Interviewer: The target is a PadR-like family transcriptional regulator from Eubacteriales.

Target sequence: MKGSFFCVDNYIGLRYNNITDSDISDGDLAVEVFILPESSERGALTEAVFYILLSLYTPMHGYGIMQNVSRLSGGRVNLGAGTLYGALNTLLEKSWIHALQTDKDSRKKEYVITPLGQTAAQAEMERLKELLENARQIIGGQLQ

Starting nanobody, numbered sequentially: EVQLVESGGGLVQAGGSLRLSCVASGIISSDSTLAWYRQPPGNERDWVATIVSDKTAYADSVKGRFTVSRDNAKNTLYLQMNSLEPEDTATYYCWDNKRKIWGQGTLVTVSS

This is the structural model for those sequences.
Amino acid sequence: MKGSFFCVDNYIGLRYNNITDSDISDGDLAVEVFILPESSERGALTEAVFYILLSLYTPMHGYGIMQNVSRLSGGRVNLGAGTLYGALNTLLEKSWIHALQTDKDSRKKEYVITPLGQTAAQAEMERLKELLENARQIIGGQLQ
Amino acid sequence: EVQLVESGGGLVQAGGSLRLSCVASGIISSDSTLAWYRQPPGNERDWVATIVSDKTAYADSVKGRFTVSRDNAKNTLYLQMNSLEPEDTATYYCWDNKRKIWGQGTLVTVSS
């Protein structure tokens, strides 16, 4: 969050307020980030987007991402190829990930997280940490 | 502890070429994700190129003109910049994705 000068100087922290963990197609408006023009604050990431970003701390192709998201979510999030690649395109537009290729023809692109994507993932982790601590305090009793 | 040190910046005329180096003080494995970024005066830091293993990615503005490469034996990342334009004027930084570290930057000035 505050560990990089790049993060402090970069005020372009776009977030997907409309991304869901359900399937996303070209006809779905769930990926239309411009629907919320006044949403410049850091909103929550969906579980799917969060696990996609976490998976891409290691370069990974689409099939590997689908498997990893399903595993991390305990089977709750099962992305179809169309939904996955729609989400990846949105993350590419936000510069949270990059698509990698060799000089030779590659039939499968790999993707990798960027510093901006890492900042987004770290902010989500801190949001979840805050939520957990507040819940523990209320459910588990008074903090001293 | 790994540190990144860029070098090779300087003043160059438009149309010229320049090669930047980024030397790491420790071992960087071939599967590490390394990148070049640049920060034009008064602007945000922009992505230039990324390399991991034998795979690369380039910003559209530099495709065909810039080439990123690495020499694992020397723990060095390179950026070959050809056909330089005044818009390429910036401080260039290298980045290690895994360690989340930046170099200190090296200034490239491209004059008309």
């Amino acid at each position: 969050m505050k560990g990089s000068f790049f993060c402090v100087d970069n005020y372009i922290g776009l977030r997907y307020n409309n991304i869901t963990d359900s399937d996303i197609s070209d006809g779905d408006l769930a990926v239309e980030v411009f629907i919320l023009p006044e949403s410049s604050e850091r909103g929550a990431l969906t579980e799917a987007v969060f696990y996609i970003l976490l998976s891409l701390y290691t370069p990974m192709h689409g099939y590997g991402i689908m498997q990893n998201v399903s595993r991390l979510s305990g089977g709750r999030v099962n992305l179809g190829a169309g939904t996955l690649y729609g989400a990846l395109n949105t993350l590419l537009e936000k510069s949270w990930i990059h698509a990698l290729q060799t000089d030779k023809d590659s039939r499968k692109k790999e993707y990798v997280i960027t510093p901006l994507g890492q900042t987004a993932a770290q902010a989500e982790m801190e949001r979840l940490k805050e939520l957990l601590e507040n819940a523990r305090q209320i459910i588990g009793g008074q903090l001293q | 502890e790994v540190q990144l040190v860029e070098s090779g910046g300087g003043l160059v005329q438009a149309g010229g070429s320049l090669r930047l180096s980024c030397v790491a003080s420790g071992i960087i494995s071939s599967d590490s994700t390394l990148a070049w970024y640049r920060q034009p005066p008064g602007n945000e830091r922009d992505w230039v190129a990324t390399i991991v293993s034998d795979k690369t990615a380039y910003a559209d503005s530099v495709k065909g003109r810039f080439t990123v490469s690495r020499d694992n034996a020397k723990n060095t990342l390179y950026l070959q910049m050809n056909s330089l334009e005044p818009e390429d004027t910036a401080t260039y930084y290298c980045w290690d994705n895994k360690r989340k570290i930046w170099g200190q930057g090296t200034l490239v000035t491209v004059s008309s």

Designer: All structures and binding outcomes here are computer predictions, not measurements.

Interviewer: Estimate whether T33I with T50D improves, impairs or maintains binding.

Designer: It likely impairs it severely. In the starting design, our current lead, Thr33 in CDR1 rests against target Val112, while Thr50 in CDR2 grazes target His98 and Leu100. The candidate has no reliable placement, and the contacts don't explain why.

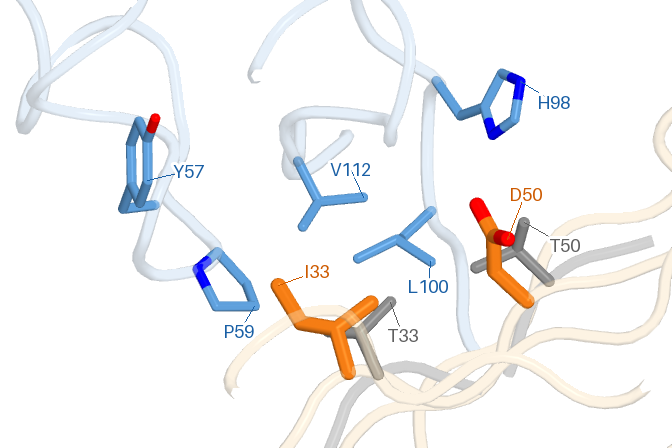
T33I and T50D near target His98 and Val112, with old side chains gray, new ones orange and target residues blue. Only one of the repeated predictions is pictured each time, with dashes for its possible hydrogen bonds; the description keeps to bonds found in a majority of the models.

Interviewer: Would T56Q with N97E help or hurt?

Designer: Hurt badly, the model predicts. Binder Thr56 makes a backbone-to-backbone hydrogen bond with target Gln101. Asn97, in CDR3, hydrogen-bonds to target Gln118 and the Ile113 backbone. Longer, charged glutamate may not fit that arrangement.

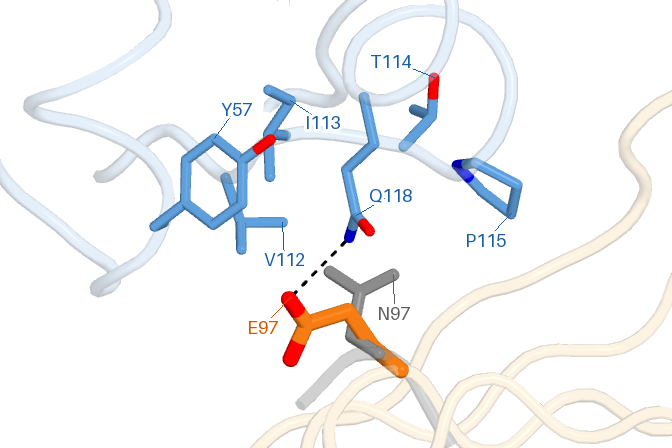
N97E near target Ile113 and Gln118.

Interviewer: Characterise the effect of T50S with D54G.

Designer: Very unfavourable in the prediction. Both CDR2 positions are peripheral, Asp54 only brushing target Gln101 and Thr102, so the contacts don't explain the uncertain docking.

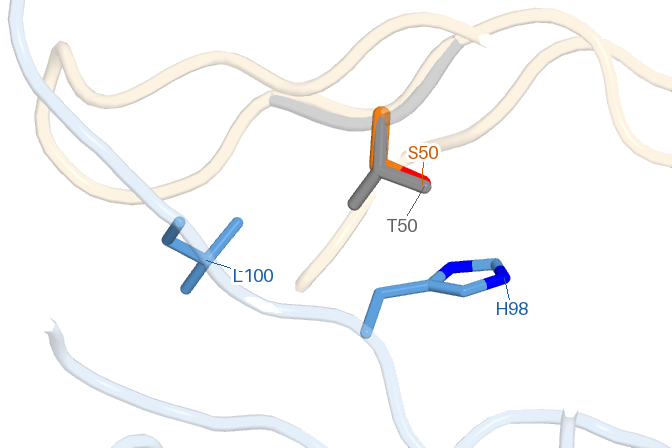
T50S near target His98 and Leu100.

Interviewer: Is D54K with N97Y worth synthesizing, going by predicted binding?

Designer: No, it's predicted to bind far worse. Lysine reverses a peripheral charge, and tyrosine's ring may be too bulky for Asn97's hydrogen-bonding site.

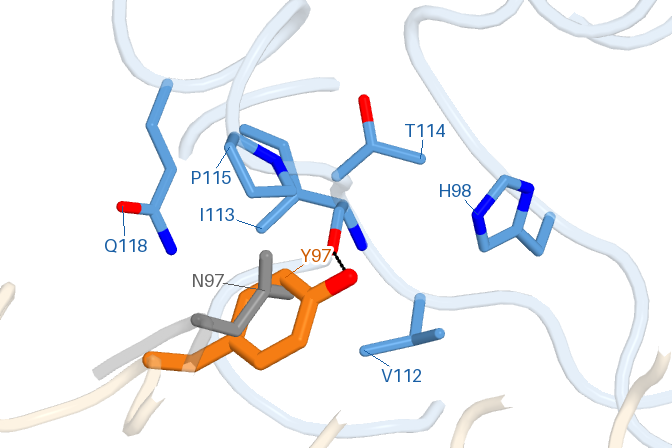
N97Y near target Ile113 and Gln118.

Interviewer: What do you estimate for W95M with N97L?

Designer: Likely a large loss. In CDR3, Trp95 lies against target Pro115, and aromatic rings suit proline. Methionine lacks that flat face, while leucine's side chain cannot hydrogen-bond. Either could matter.

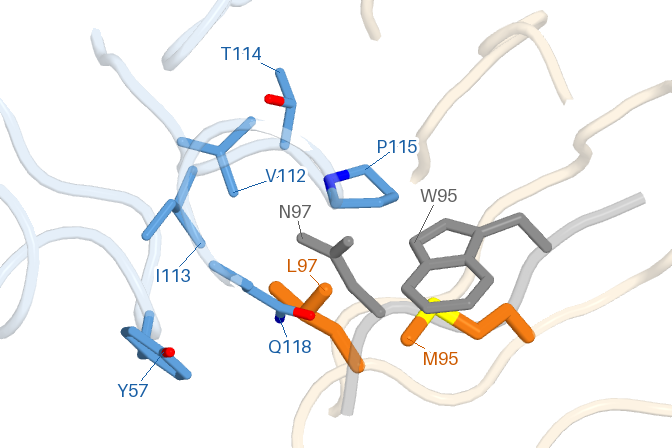
W95M and N97L near target Pro115 and Gln118.

Interviewer: Do V52W and A57R help or hurt?

Designer: They're predicted to hurt greatly. In CDR2, Val52 touches target Pro59 and Leu100, and Ala57 also meets Leu100. Much larger side chains may crowd this nonpolar patch.

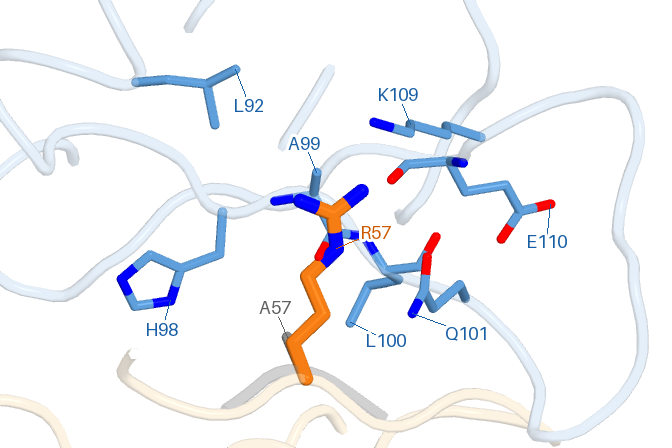
A57R near target His98 and Leu100.

Interviewer: How would you characterise T50P with N97D?

Designer: Strongly unfavourable, as modelled. Proline may distort the binder's backbone, and aspartate keeps Asn97's shape but loses its side-chain hydrogen-bond donor.

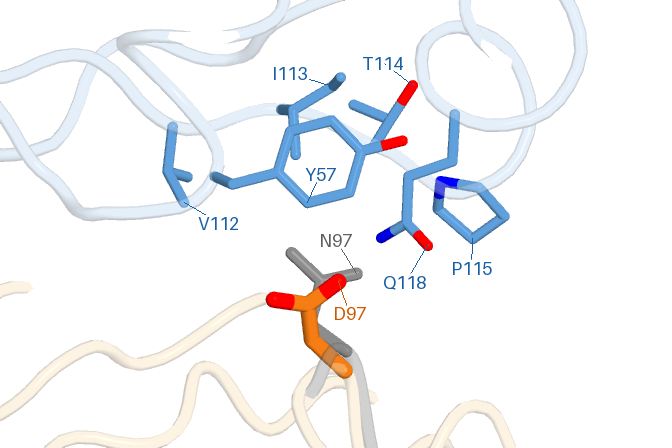
N97D near target Ile113 and Gln118.

Interviewer: Is K55T with N97L worth making?

Designer: No, its predicted binding is much weaker. Lys55 in CDR2 lies along target Leu100, Gln101 and Thr102 and forms a salt bridge with Glu110. Threonine cannot make that bridge, and leucine again removes Asn97's amide.

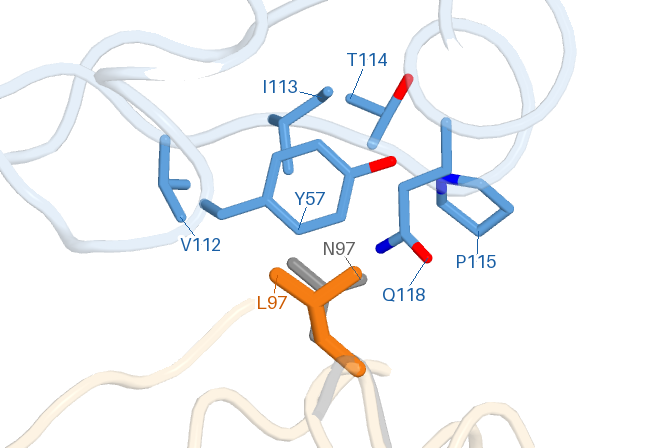
N97L near target Ile113 and Gln118.

Interviewer: Estimate the effect of V52I with D54T.

Designer: It likely impairs binding sharply. Binder Val52 gains just one carbon beside target Pro59 and Leu100, and Asp54 makes little contact. Space may be limited there, but the contacts don't settle it.

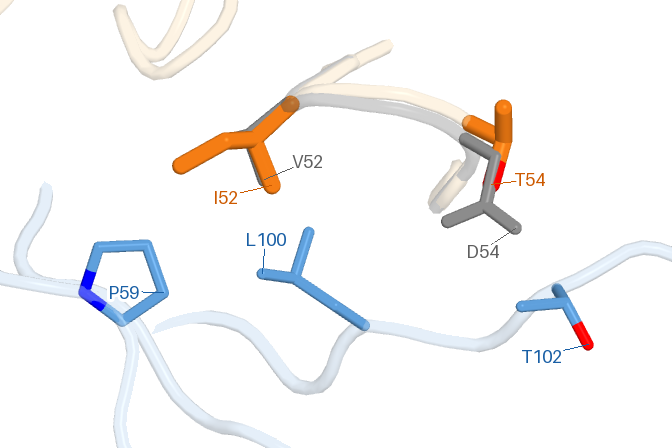
V52I and D54T near target Pro59, Leu100 and Thr102.

Interviewer: Would T33S with T56S help or hurt?

Designer: Hurt considerably, by prediction. Each loses a methyl group. That could weaken Thr33's packing with target Val112, though serine should still allow the backbone bond to target Gln101.

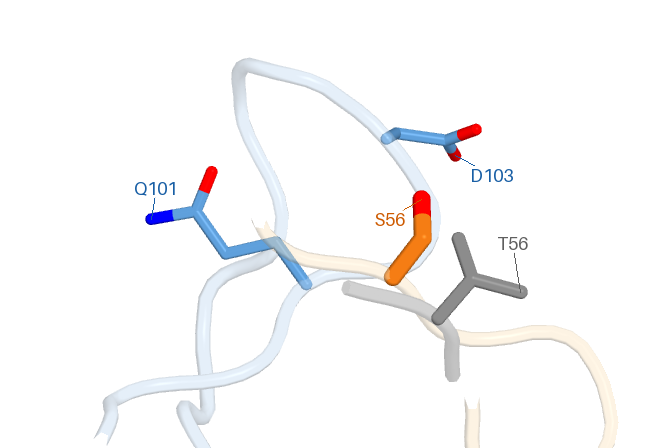
T56S near target Gln101 and Asp103.

Interviewer: Characterise T56F with A57V.

Designer: Computed binding suffers heavily. Valine may crowd target Leu100 where alanine fitted, perhaps disturbing the neighbouring backbone bond to Gln101, but phenylalanine's part can't be separated.

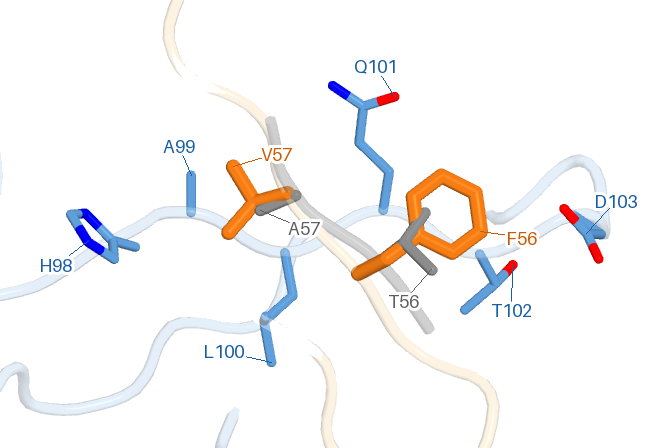
T56F and A57V near target Leu100 and Gln101.

Interviewer: Is D54V with N97A worth synthesizing?

Designer: No, it's expected to bind far worse. Binder position 54 is marginal, so I suspect the loss of Asn97's amide. Like every candidate so far, it has no dependable docked structure, and the starting design remains the current lead.

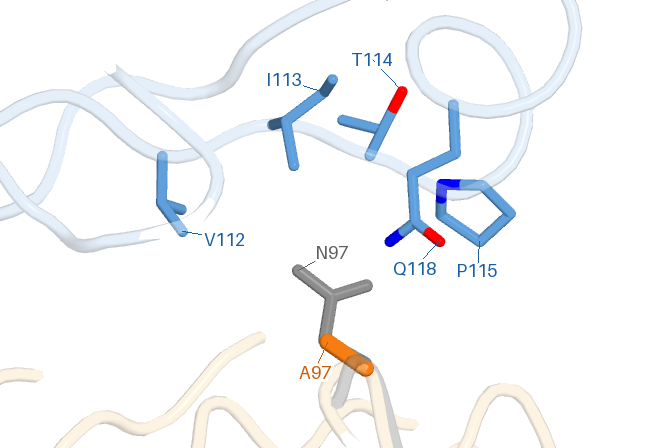
N97A near target Ile113 and Gln118.

Interviewer: Does T33I with Y58F improve, impair or maintain binding?

Designer: It likely improves it, and becomes the current lead. Ile33 keeps the contact with target Val112 and adds Pro59, both suited to a nonpolar side chain. Binder position 58, in CDR2, has no consistent contact before or after. Isoleucine is the more visible explanation, but it isn't isolated, and it fared badly alongside T50D.

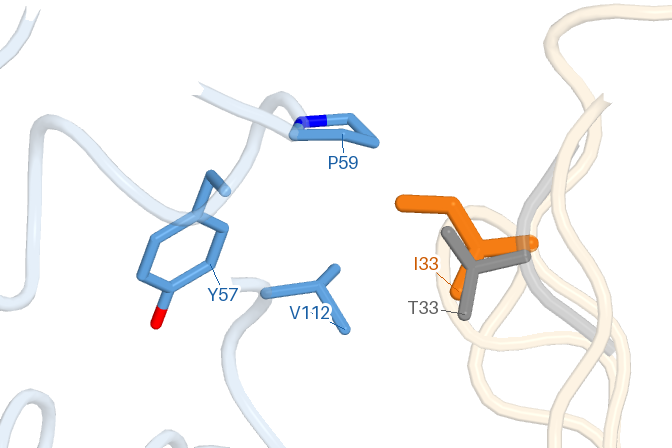
T33I near target Tyr57, Pro59 and Val112.

Interviewer: Would S53G with K55E help or hurt?

Designer: Hurt severely, the model suggests, leaving no trustworthy placement. Binder Ser53 has no regular contact, but glutamate at 55 puts a negative charge where lysine paired with target Glu110. Repulsion is plausible.

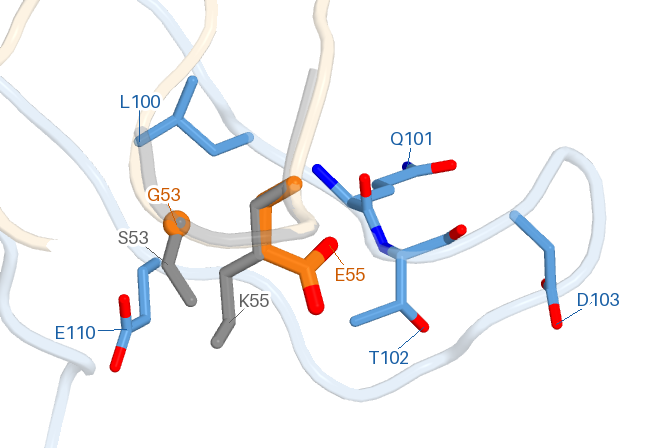
S53G and K55E near target Leu100 and Glu110.

Interviewer: Characterise T56N with K100D.

Designer: Favourable: predicted binding improves, and both carry forward. Asn56 retains the backbone bond to target Gln101. In CDR3, Lys100 only skimmed the target helix bearing Gln118 and Gln122, whereas Asp100 hydrogen-bonds to Gln122, whose amide suits a carboxylate.

The binder also shifts. Trp95 gains target Thr114 and Gln118, and Asn97 gains a backbone bond to Gln118 while losing its bond to Ile113. Ile33 leaves target Pro59, and Lys55 stops packing against Gln101. The benefit may come from this resettling as a whole.

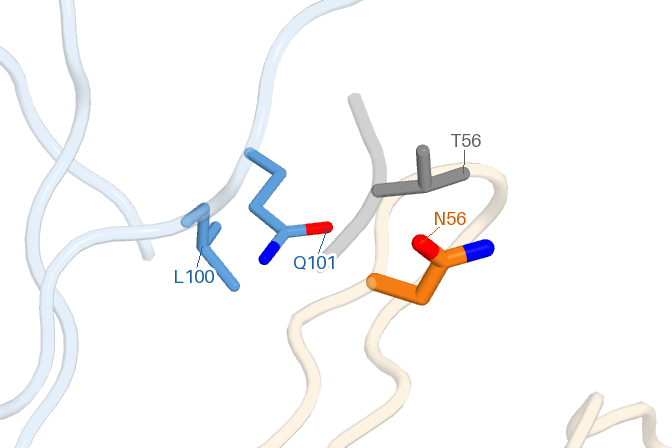
T56N near target Leu100 and Gln101.

Interviewer: Is T50D with D54G worth making?

Designer: Yes, it's predicted to bind better, and becomes the current lead. Thr50 grazed target His98 and Val112, but Asp50 hydrogen-bonds to His98, a natural partner for a carboxylate. Position 54 has no consistent contact either way, and Asn97 gains a bond to the target's Tyr57 backbone. Both substitutions appeared in much poorer candidates earlier, so their effects seem to depend on the surrounding sequence.

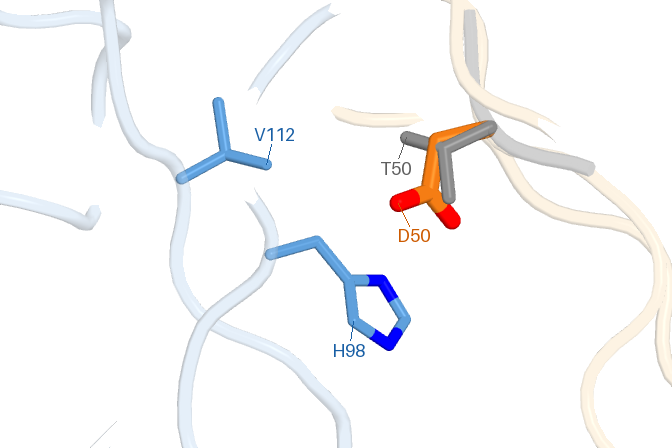
T50D near target His98 and Val112.

Interviewer: Estimate the effect of N56I with F58W.

Designer: It likely maintains binding, so the current lead stays. Ile56 preserves the bond to target Gln101, as a backbone interaction allows, and Trp58 only just reaches that residue.

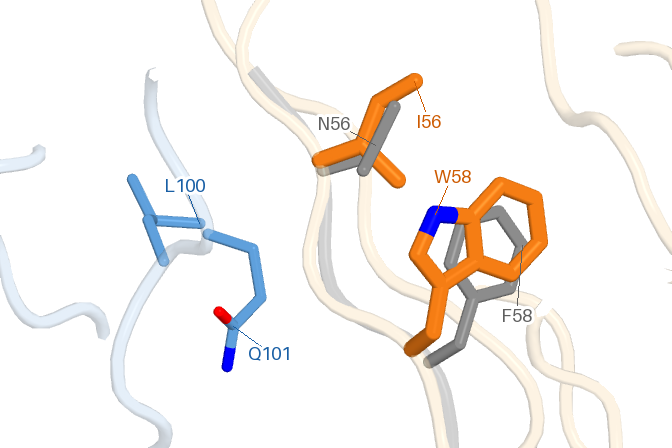
N56I and F58W near target Leu100 and Gln101.

Interviewer: Would D31Y with N97R help or hurt?

Designer: Hurt greatly, in the prediction, with no settled binding position. Asp31 in CDR1 only brushes target Thr58 and Pro59. Asn97 bonds to target Gln118 and the Tyr57 backbone, and arginine is probably too long to substitute.

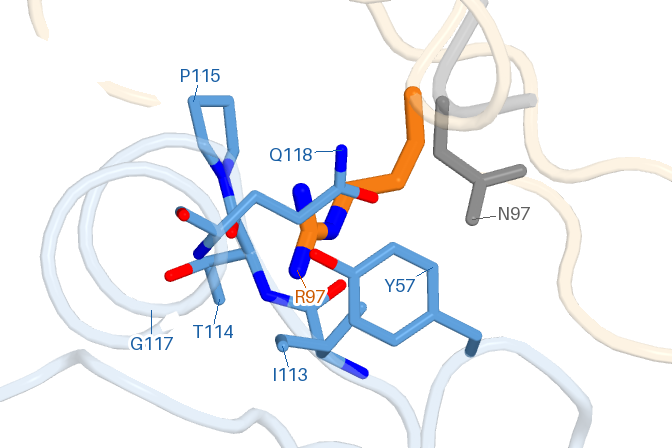
N97R near target Tyr57 and Gln118.

Interviewer: Which design is best overall?

Designer: The one carrying T33I, T50D, D54G, T56N, Y58F and K100D. Its interface is confidently modelled, and its predicted binding is far better than the start's.

Final sequence: EVQLVESGGGLVQAGGSLRLSCVASGIISSDSILAWYRQPPGNERDWVADIVSGKNAFADSVKGRFTVSRDNAKNTLYLQMNSLEPEDTATYYCWDNKRDIWGQGTLVTVSS

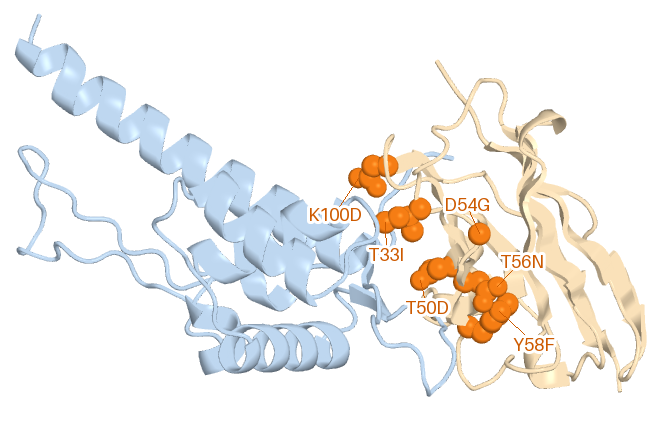
The final complex, target pale blue and binder pale orange, with substituted side chains as orange spheres.

Interviewer: What does this target want from a binder?

Designer: The predictions favour nonpolar packing combined with well-placed polar groups. Binder Ile33 covers target Tyr57 and Val112, while compact Val52 and Ala57 meet Leu100. Aromatic Tyr37, Trp95 and Trp102 gather around target Pro115. In the framework, Trp47 lies against target His98, and Arg45 against Phe5 and Phe6.

Among polar contacts, they favour Asp50 for target His98, positive Lys55 for Glu110, Asp100 for Gln122, and Asn97 for Gln118 and the Tyr57 backbone, which binder Lys98 also bonds to. Position 56 contributes its backbone and accepts several side chains.

Avoid replacing Asn97, removing Lys55's positive charge, or enlarging Val52 and Ala57. Every such candidate is predicted to bind far worse, though each carries a second substitution, so the individual causes remain inferences.